Nanobody designs against the archaeal hydrogenase maturation factor HypA

Target sequence: MHDAVIAKSILRDLEQYGSIKKAYLEIGELFGIEPDHLLEHLKEVSDIEFDVVQSKSEVICKDCKFKGQANITMRMHDFVLYDCPKCGSSVEVIKGDKIIIVKVEK

Starting nanobody, numbered sequentially along the chain: EVKLVESGGGLVQPGGSLRLSCAASGSTSSFFVMGWYRQTPGKQRDLVADIFDDGDTNYGDSVKGRFTISRDNTKNTVYLQMNSLKPEDTAVYYCYGQIVLRSVYWGQGTQVTVSS

All structures and binding outcomes here are computational predictions, and none was measured.

1. The nanobody replacements Phe32→Ser, Phe52→Met and Arg102→Asn were together computed to be strongly unfavorable. In the starting design, Phe32 of CDR1 lay against the target's His2 and Val5, Phe52 of CDR2 against its Met1 and Val5, and Arg102 of CDR3 against its Lys98. The variant could not be placed reliably. Removing both aromatic rings may have stripped too much cover from the target's N-terminus. The starting design remained the parent sequence.

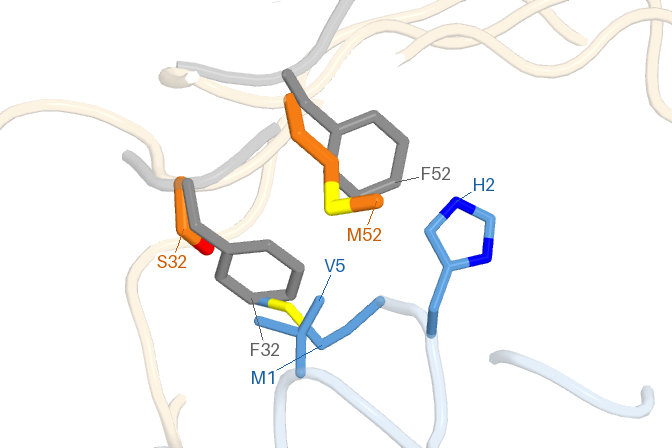
Phe52→Met and Phe32→Ser near target Met1, His2 and Val5, with old side chains in gray, new ones in orange and target residues in blue. Throughout, dashed lines are the polar contacts of just the one model drawn; the discussion ignores those that don't recur across predictions.

2. Pairing Arg102→Ile with Ser103→Ala in CDR3 was computed to be very unfavorable. Arg102 had rested against target Lys98, while Ser103 had touched target Asp97 and shared a backbone hydrogen bond with it. No dependable binding arrangement emerged. Alanine can make the same backbone bond as serine, so the old contacts offered no clear explanation. The parent sequence was kept.

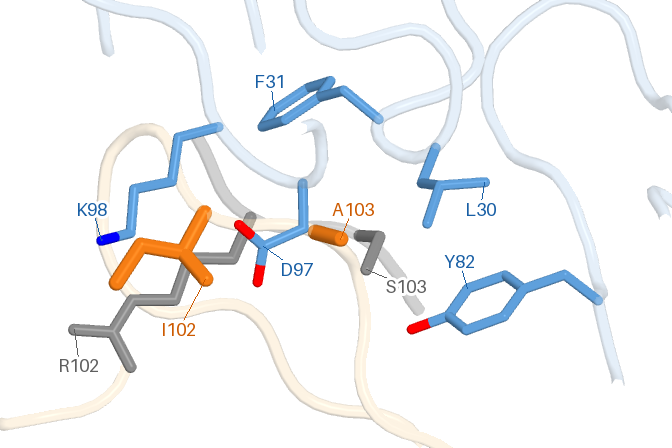
Ser103→Ala and Arg102→Ile beside target Phe31, Asp97 and Lys98.

3. Asp50→Glu with Ser103→Ala was computed to be favorable. In CDR2, Asp50 had only grazed target His2, whereas Glu50 formed a hydrogen bond to it, plausibly because the extra methylene brought the carboxylate within reach. The binder's Ala103 kept both the contact and the backbone bond with target Asp97, so neither required the serine hydroxyl. Binder Phe52 lost touch with target Met1. This design became the parent sequence.

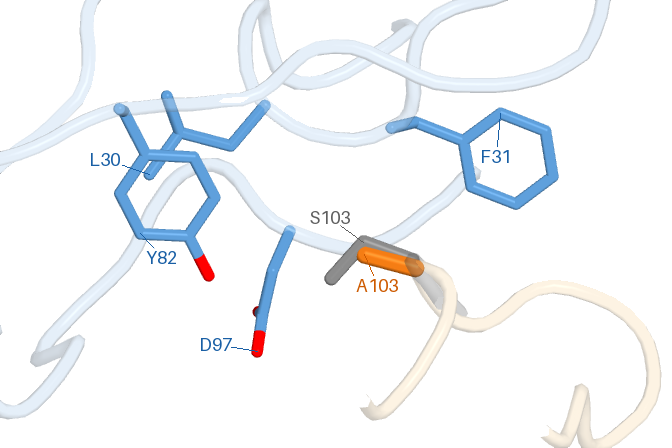
Ser103→Ala among target Leu30, Phe31, Tyr82 and Asp97.

4. The next design, Phe32→Leu plus Arg102→Lys, was computed to be unfavorable. The binder's Leu32 still met target Val5 but lacked the phenylalanine's contact with target His2, and neighboring Val33 also let go of that histidine. Lys102 settled against target Lys98, which the arginine had only brushed in this parent. The losses around His2 may have outweighed that gain, and neither replacement was retained.

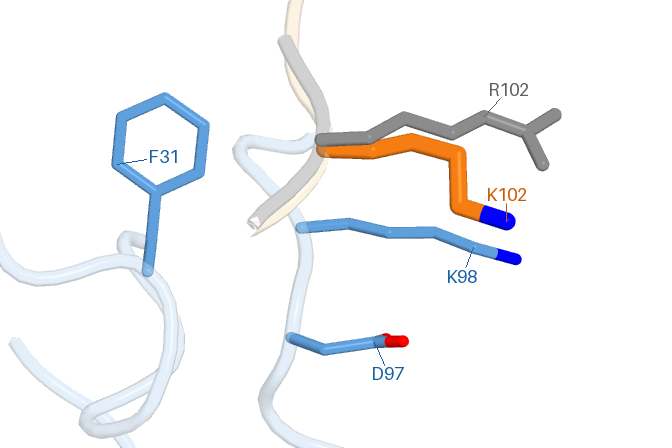
Arg102→Lys near target Phe31, Asp97 and Lys98.

5. Arg102→Lys and Ala103→Leu made a combination computed to be highly unfavorable. The binder's Arg102 had been only loosely engaged, but Ala103 had sat against target Asp97, with their backbones hydrogen-bonded. The new complex was too uncertain to interpret. Since lysine had allowed a defined interface in design 4, crowding by leucine was the likelier problem. The parent sequence stood.

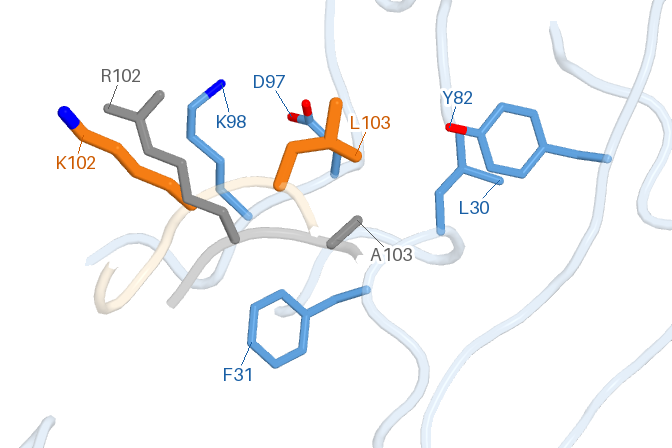
Ala103→Leu and Arg102→Lys with target Leu30, Phe31, Asp97 and Lys98.

6. Together, Phe52→Asn, Asp56→Ser and Arg102→Ile were computed to be favorable. The binder's Ile102 lay against target Lys98, where a neutral side chain could meet the lysine's hydrocarbon stem without bringing another positive charge close. In CDR2, Asn52 only skimmed target His2, which Phe52 had contacted, and position 56 made no consistent contact before or after. Binder Gln98 lost a hydrogen bond to target His2. All three replacements entered the parent sequence, which now held the very pair from design 2, so the effect of that pair evidently depended on the surrounding sequence.

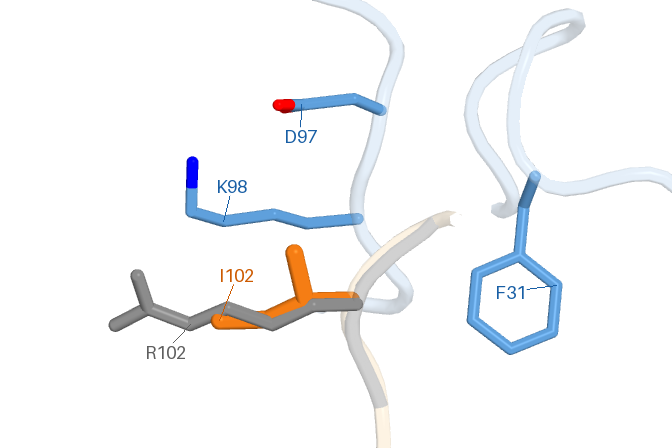
Arg102→Ile alongside target Phe31, Asp97 and Lys98.

7. A design carrying Phe32→Ser, Gln98→Leu and Ala103→Trp was computed to be strongly unfavorable. It gave up the binder's ring against target His2 and Val5, altered a CDR3 residue that lightly touched target Phe31, and put a large indole beside target Asp97. Its position on the target was unresolved. Lost packing at binder position 32 or crowding at 103 could each have contributed, and the parent sequence was unchanged.

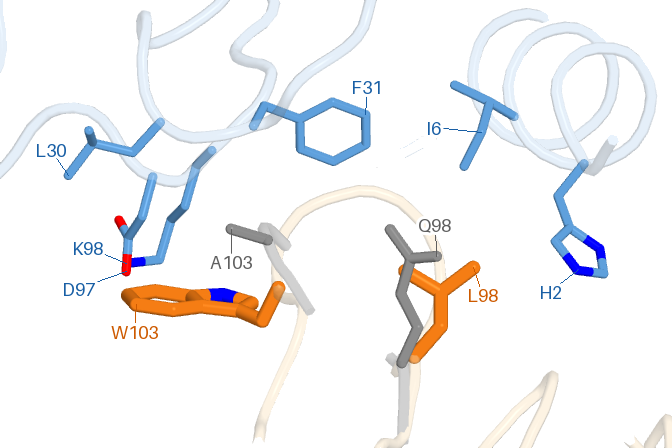
Ala103→Trp and Gln98→Leu laid onto the earlier design's pose, near target His2, Phe31 and Asp97.

8. With Ala103→Trp and Val104→Met, the computed effect was again very unfavorable. In the parent's CDR3, Ala103 had been bonded to the backbone of target Asp97, and Val104 had leaned on Phe79 in a target loop. No trustworthy complex was obtained. Both side chains grew, perhaps beyond the room available where CDR3 ran close to the target. Both replacements were dropped.

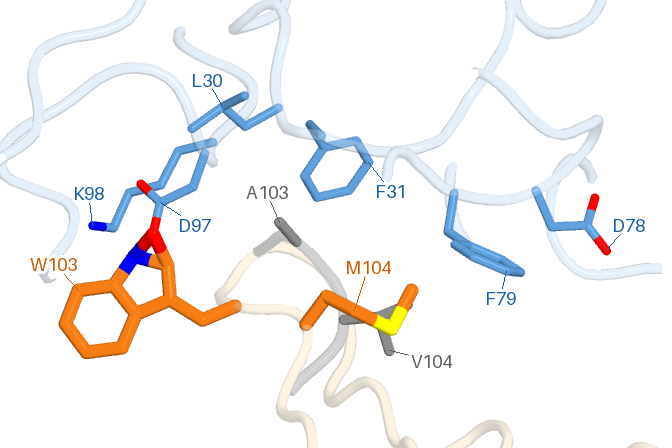
Ala103→Trp and Val104→Met near target Phe31, Phe79 and Asp97.

9. Val100→Ala combined with Ile102→Arg was computed to be markedly unfavorable. The binder's Val100 had rested on Ser9 in the target's helix, which the shorter alanine scarcely reached, although binder Leu101 picked up a contact there. Arg102 still lay against target Lys98 but restored a positive charge next to it. Thinner packing and charge repulsion were both plausible costs. The parent sequence stayed in place.

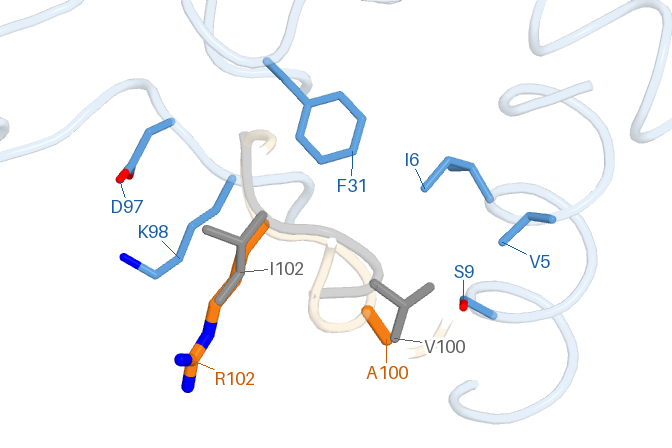
Ile102→Arg and Val100→Ala with target Ser9, Asp97 and Lys98.

10. The pair Phe32→Leu and Ile102→Arg was computed to be strongly unfavorable. It removed the binder's aromatic contact with target His2 and Val5, along with the neutral partner of target Lys98, and left no reliable picture of the complex. Each replacement had already appeared in an unfavorable design, though never alone, so their shares could not be separated. Neither was adopted.

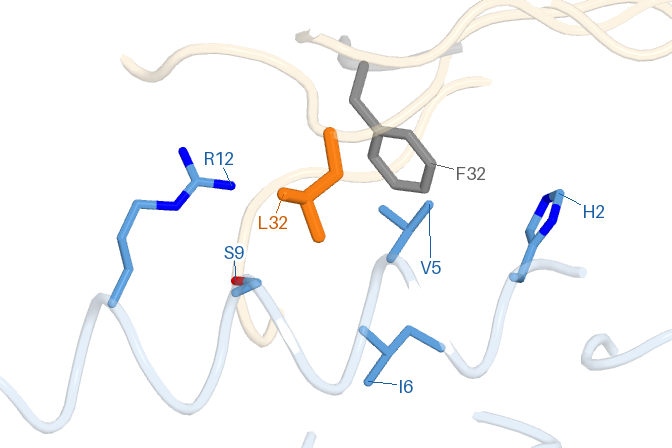
Phe32→Leu near target His2, Val5 and Ile6.

11. Asn52→Leu together with Val104→Pro was computed to be favorable. Binder position 52 went from a faint touch on target His2 to no lasting contact, while Pro104 lay against target Phe79 as valine had. The contacts therefore did not explain the gain. Proline often sits well against aromatic rings and may have stiffened CDR3 in a useful shape, but it was not tested alone. This design became the parent sequence.

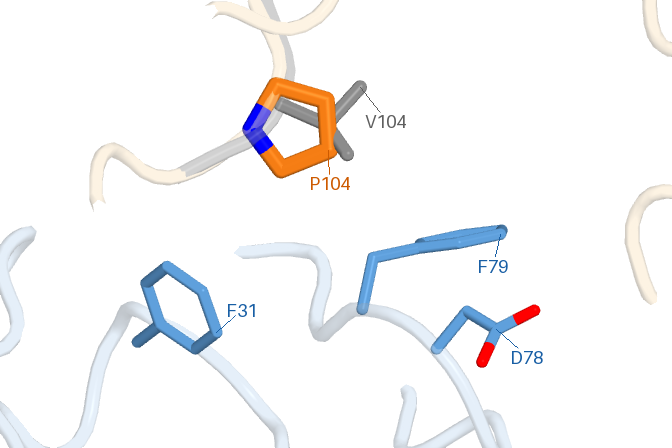
Val104→Pro beside target Phe31, Asp78 and Phe79.

12. Introducing Phe32→Asn, Tyr96→Lys and Leu101→Val was computed to be highly unfavorable. The binder's Leu101 had bridged target Ser9 and Ile10 in a helix and Ile99 in a strand, while hydrogen-bonding to the Ile99 backbone. Phe32 had covered target His2 and Val5, and Tyr96 had just reached His2. The variant could not be docked with confidence, possibly because valine was too short for the bridge and asparagine a poor substitute for the ring. The parent sequence was retained.

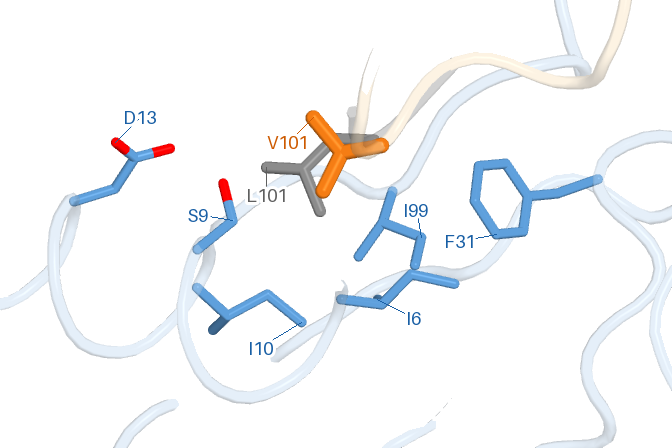
Leu101→Val among target Ser9, Ile10, Phe31 and Ile99.

13. For Gln98→Val with Leu101→Glu, the outcome was computed to be very unfavorable. The binder's Gln98 had made only glancing contacts with target His2 and Phe31, whereas Leu101 had been nestled against target Ile10 and Ile99. How the variant would sit remained uncertain. A carboxylate would probably pay heavily for shedding water between those isoleucines. The design was set aside.

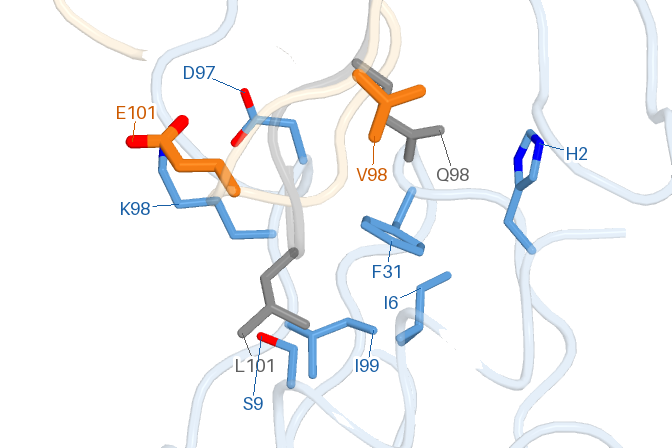
Leu101→Glu and Gln98→Val laid onto the earlier design's pose, near target His2, Phe31 and Ile99.

14. Phe32→Pro and Leu101→Ser were jointly computed to be strongly unfavorable. The binder's Pro32 made no sustained contact where phenylalanine had met target His2 and Val5. Ser101 preserved the backbone hydrogen bond to target Ile99 but lost the leucine's packing with target Ser9, Ile10 and Ile99. That bond apparently could not make up for the missing hydrophobic side chains, and the parent sequence was kept.

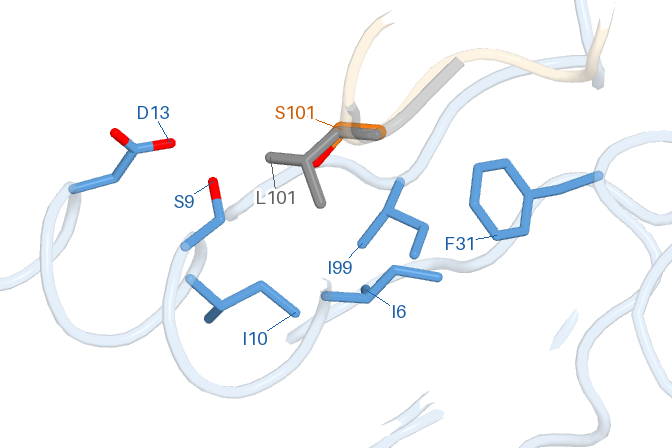
Leu101→Ser near target Ser9, Ile10 and Ile99.

15. The replacements Val33→Leu, Glu50→Asp and Ala103→Tyr were computed to be sharply unfavorable. Two of them altered the binder's hold on target His2, which Val33 had touched and Glu50 had hydrogen-bonded. The third put a bulky ring where Ala103 had fitted against target Phe31 and Asp97. No credible arrangement was found, and either a weaker grip on the histidine or crowding could have been responsible. None was carried forward.

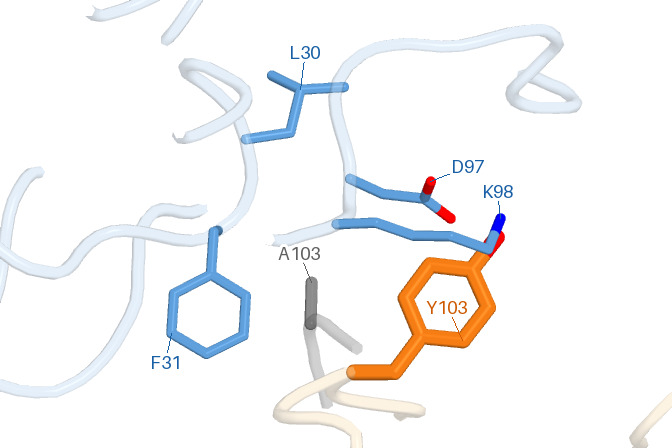
Ala103→Tyr laid onto the earlier design's pose, with target Leu30, Phe31 and Asp97.

16. Combining Phe32→Tyr, Tyr96→His and Ala103→Val was computed to be very unfavorable. In the parent, Phe32 and, more faintly, Tyr96 had met target His2, while Ala103 had adjoined target Phe31 and Asp97. Despite the modest changes, the complex was poorly defined. The result fitted the idea that binder position 103 had little room even for valine, although the other replacements could also have mattered. The parent sequence did not change.

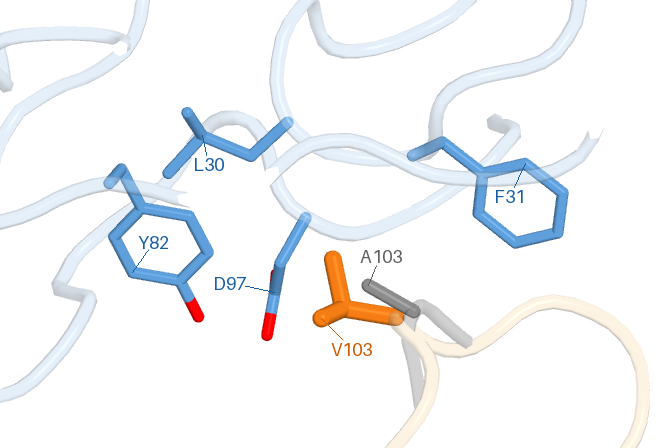
Ala103→Val among target Leu30, Phe31, Tyr82 and Asp97.

17. Val100→Asn with Ile102→Trp was computed to be strongly unfavorable. The binder's Asn100 traded packing on target Ser9 for hydrogen bonds to Ser9 and Asp13, and Trp102 kept the contact with target Lys98. Binder Arg45 and Leu52 gained contacts with target Met76 and Val5, respectively, and binder Gln98 bonded to target His2. However, binder Phe32 and Val33 both came away from that histidine, suggesting a shift that the new contacts did not repay. The parent sequence was retained.

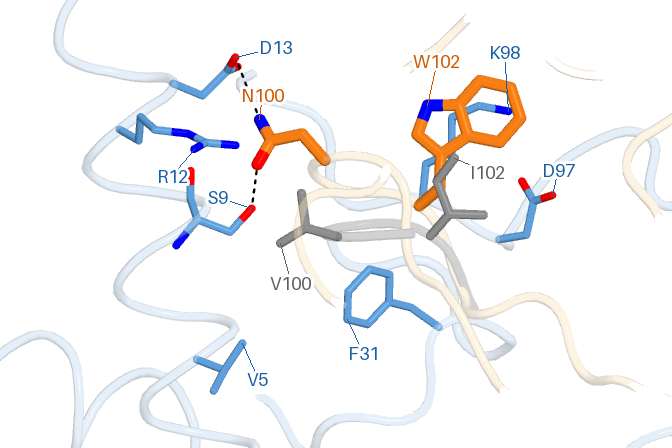
Ile102→Trp and Val100→Asn with target Ser9, Asp13 and Lys98.

18. Glu50→Tyr plus Leu101→Phe was computed to be unfavorable. The binder's Tyr50 lay against target His2 but lacked the glutamate's hydrogen bond. Phe101 kept the leucine's contacts and backbone bond and also reached target Ile6 and Asp13, while binder Phe32 gained a contact with target Ile6. The broader packing may not have offset the lost hydrogen bond, or the ring may have fitted less comfortably. Neither replacement was kept.

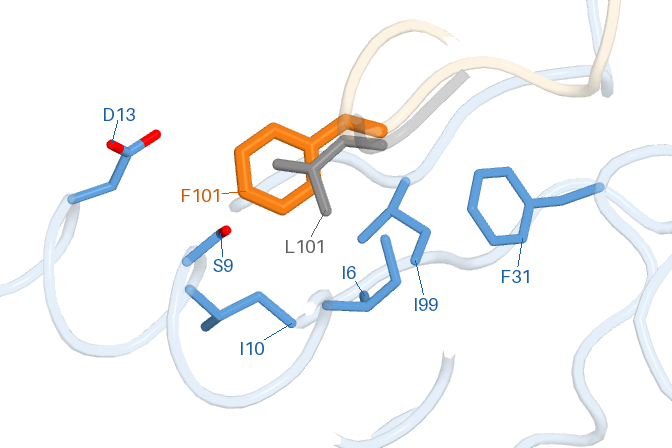
Leu101→Phe among target Ile6, Ser9, Ile10, Asp13 and Ile99.

Design 11 was the best overall. Relative to the starting nanobody it carried Asp50→Glu, Phe52→Leu, Asp56→Ser, Arg102→Ile, Ser103→Ala and Val104→Pro, and it was computed to be far more favorable, with a confidently predicted interface.

Final sequence: EVKLVESGGGLVQPGGSLRLSCAASGSTSSFFVMGWYRQTPGKQRDLVAEILDDGSTNYGDSVKGRFTISRDNTKNTVYLQMNSLKPEDTAVYYCYGQIVLIAPYWGQGTQVTVSS

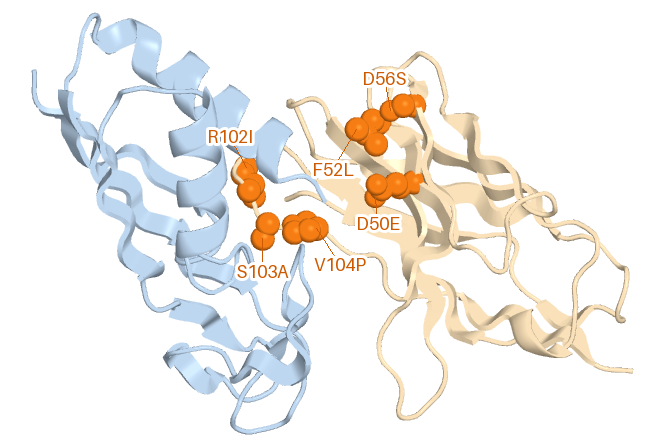
The whole final complex, with the target in pale blue, the binder in pale orange and side chains that differ from the start as orange spheres.

The predictions favored a binder whose CDR3 ran closely along target residues 97 to 99, held by backbone hydrogen bonds from Leu101 to target Ile99 and from Ala103 to target Asp97. The preferred side chains in this loop were nonpolar: valine at 100 against target Ser9, leucine at 101 between target Ile10 and Ile99, isoleucine at 102 beside target Lys98, a small alanine at 103 by target Phe31, and proline at 104 against target Phe79.

Near the target's N-terminus, they favored binder Phe32 over His2 and Val5, with Val33 alongside and Glu50 hydrogen-bonding to the histidine. Binder positions 52 and 56 needed no steady contact. The framework, which was never varied, supplied the rest: Tyr37 and Trp106 met target Phe79, Arg45 and Trp106 met target Leu81, and Gln44 met target Met76.

Because replacements always came in groups, these preferences remain inferences. The predictions argued against replacing the binder's Phe32, putting a shorter or polar residue at 101, returning a positive charge to 102, or placing anything larger than alanine or serine at 103. They also gave no support to adding contacts elsewhere at the expense of the hold on target His2.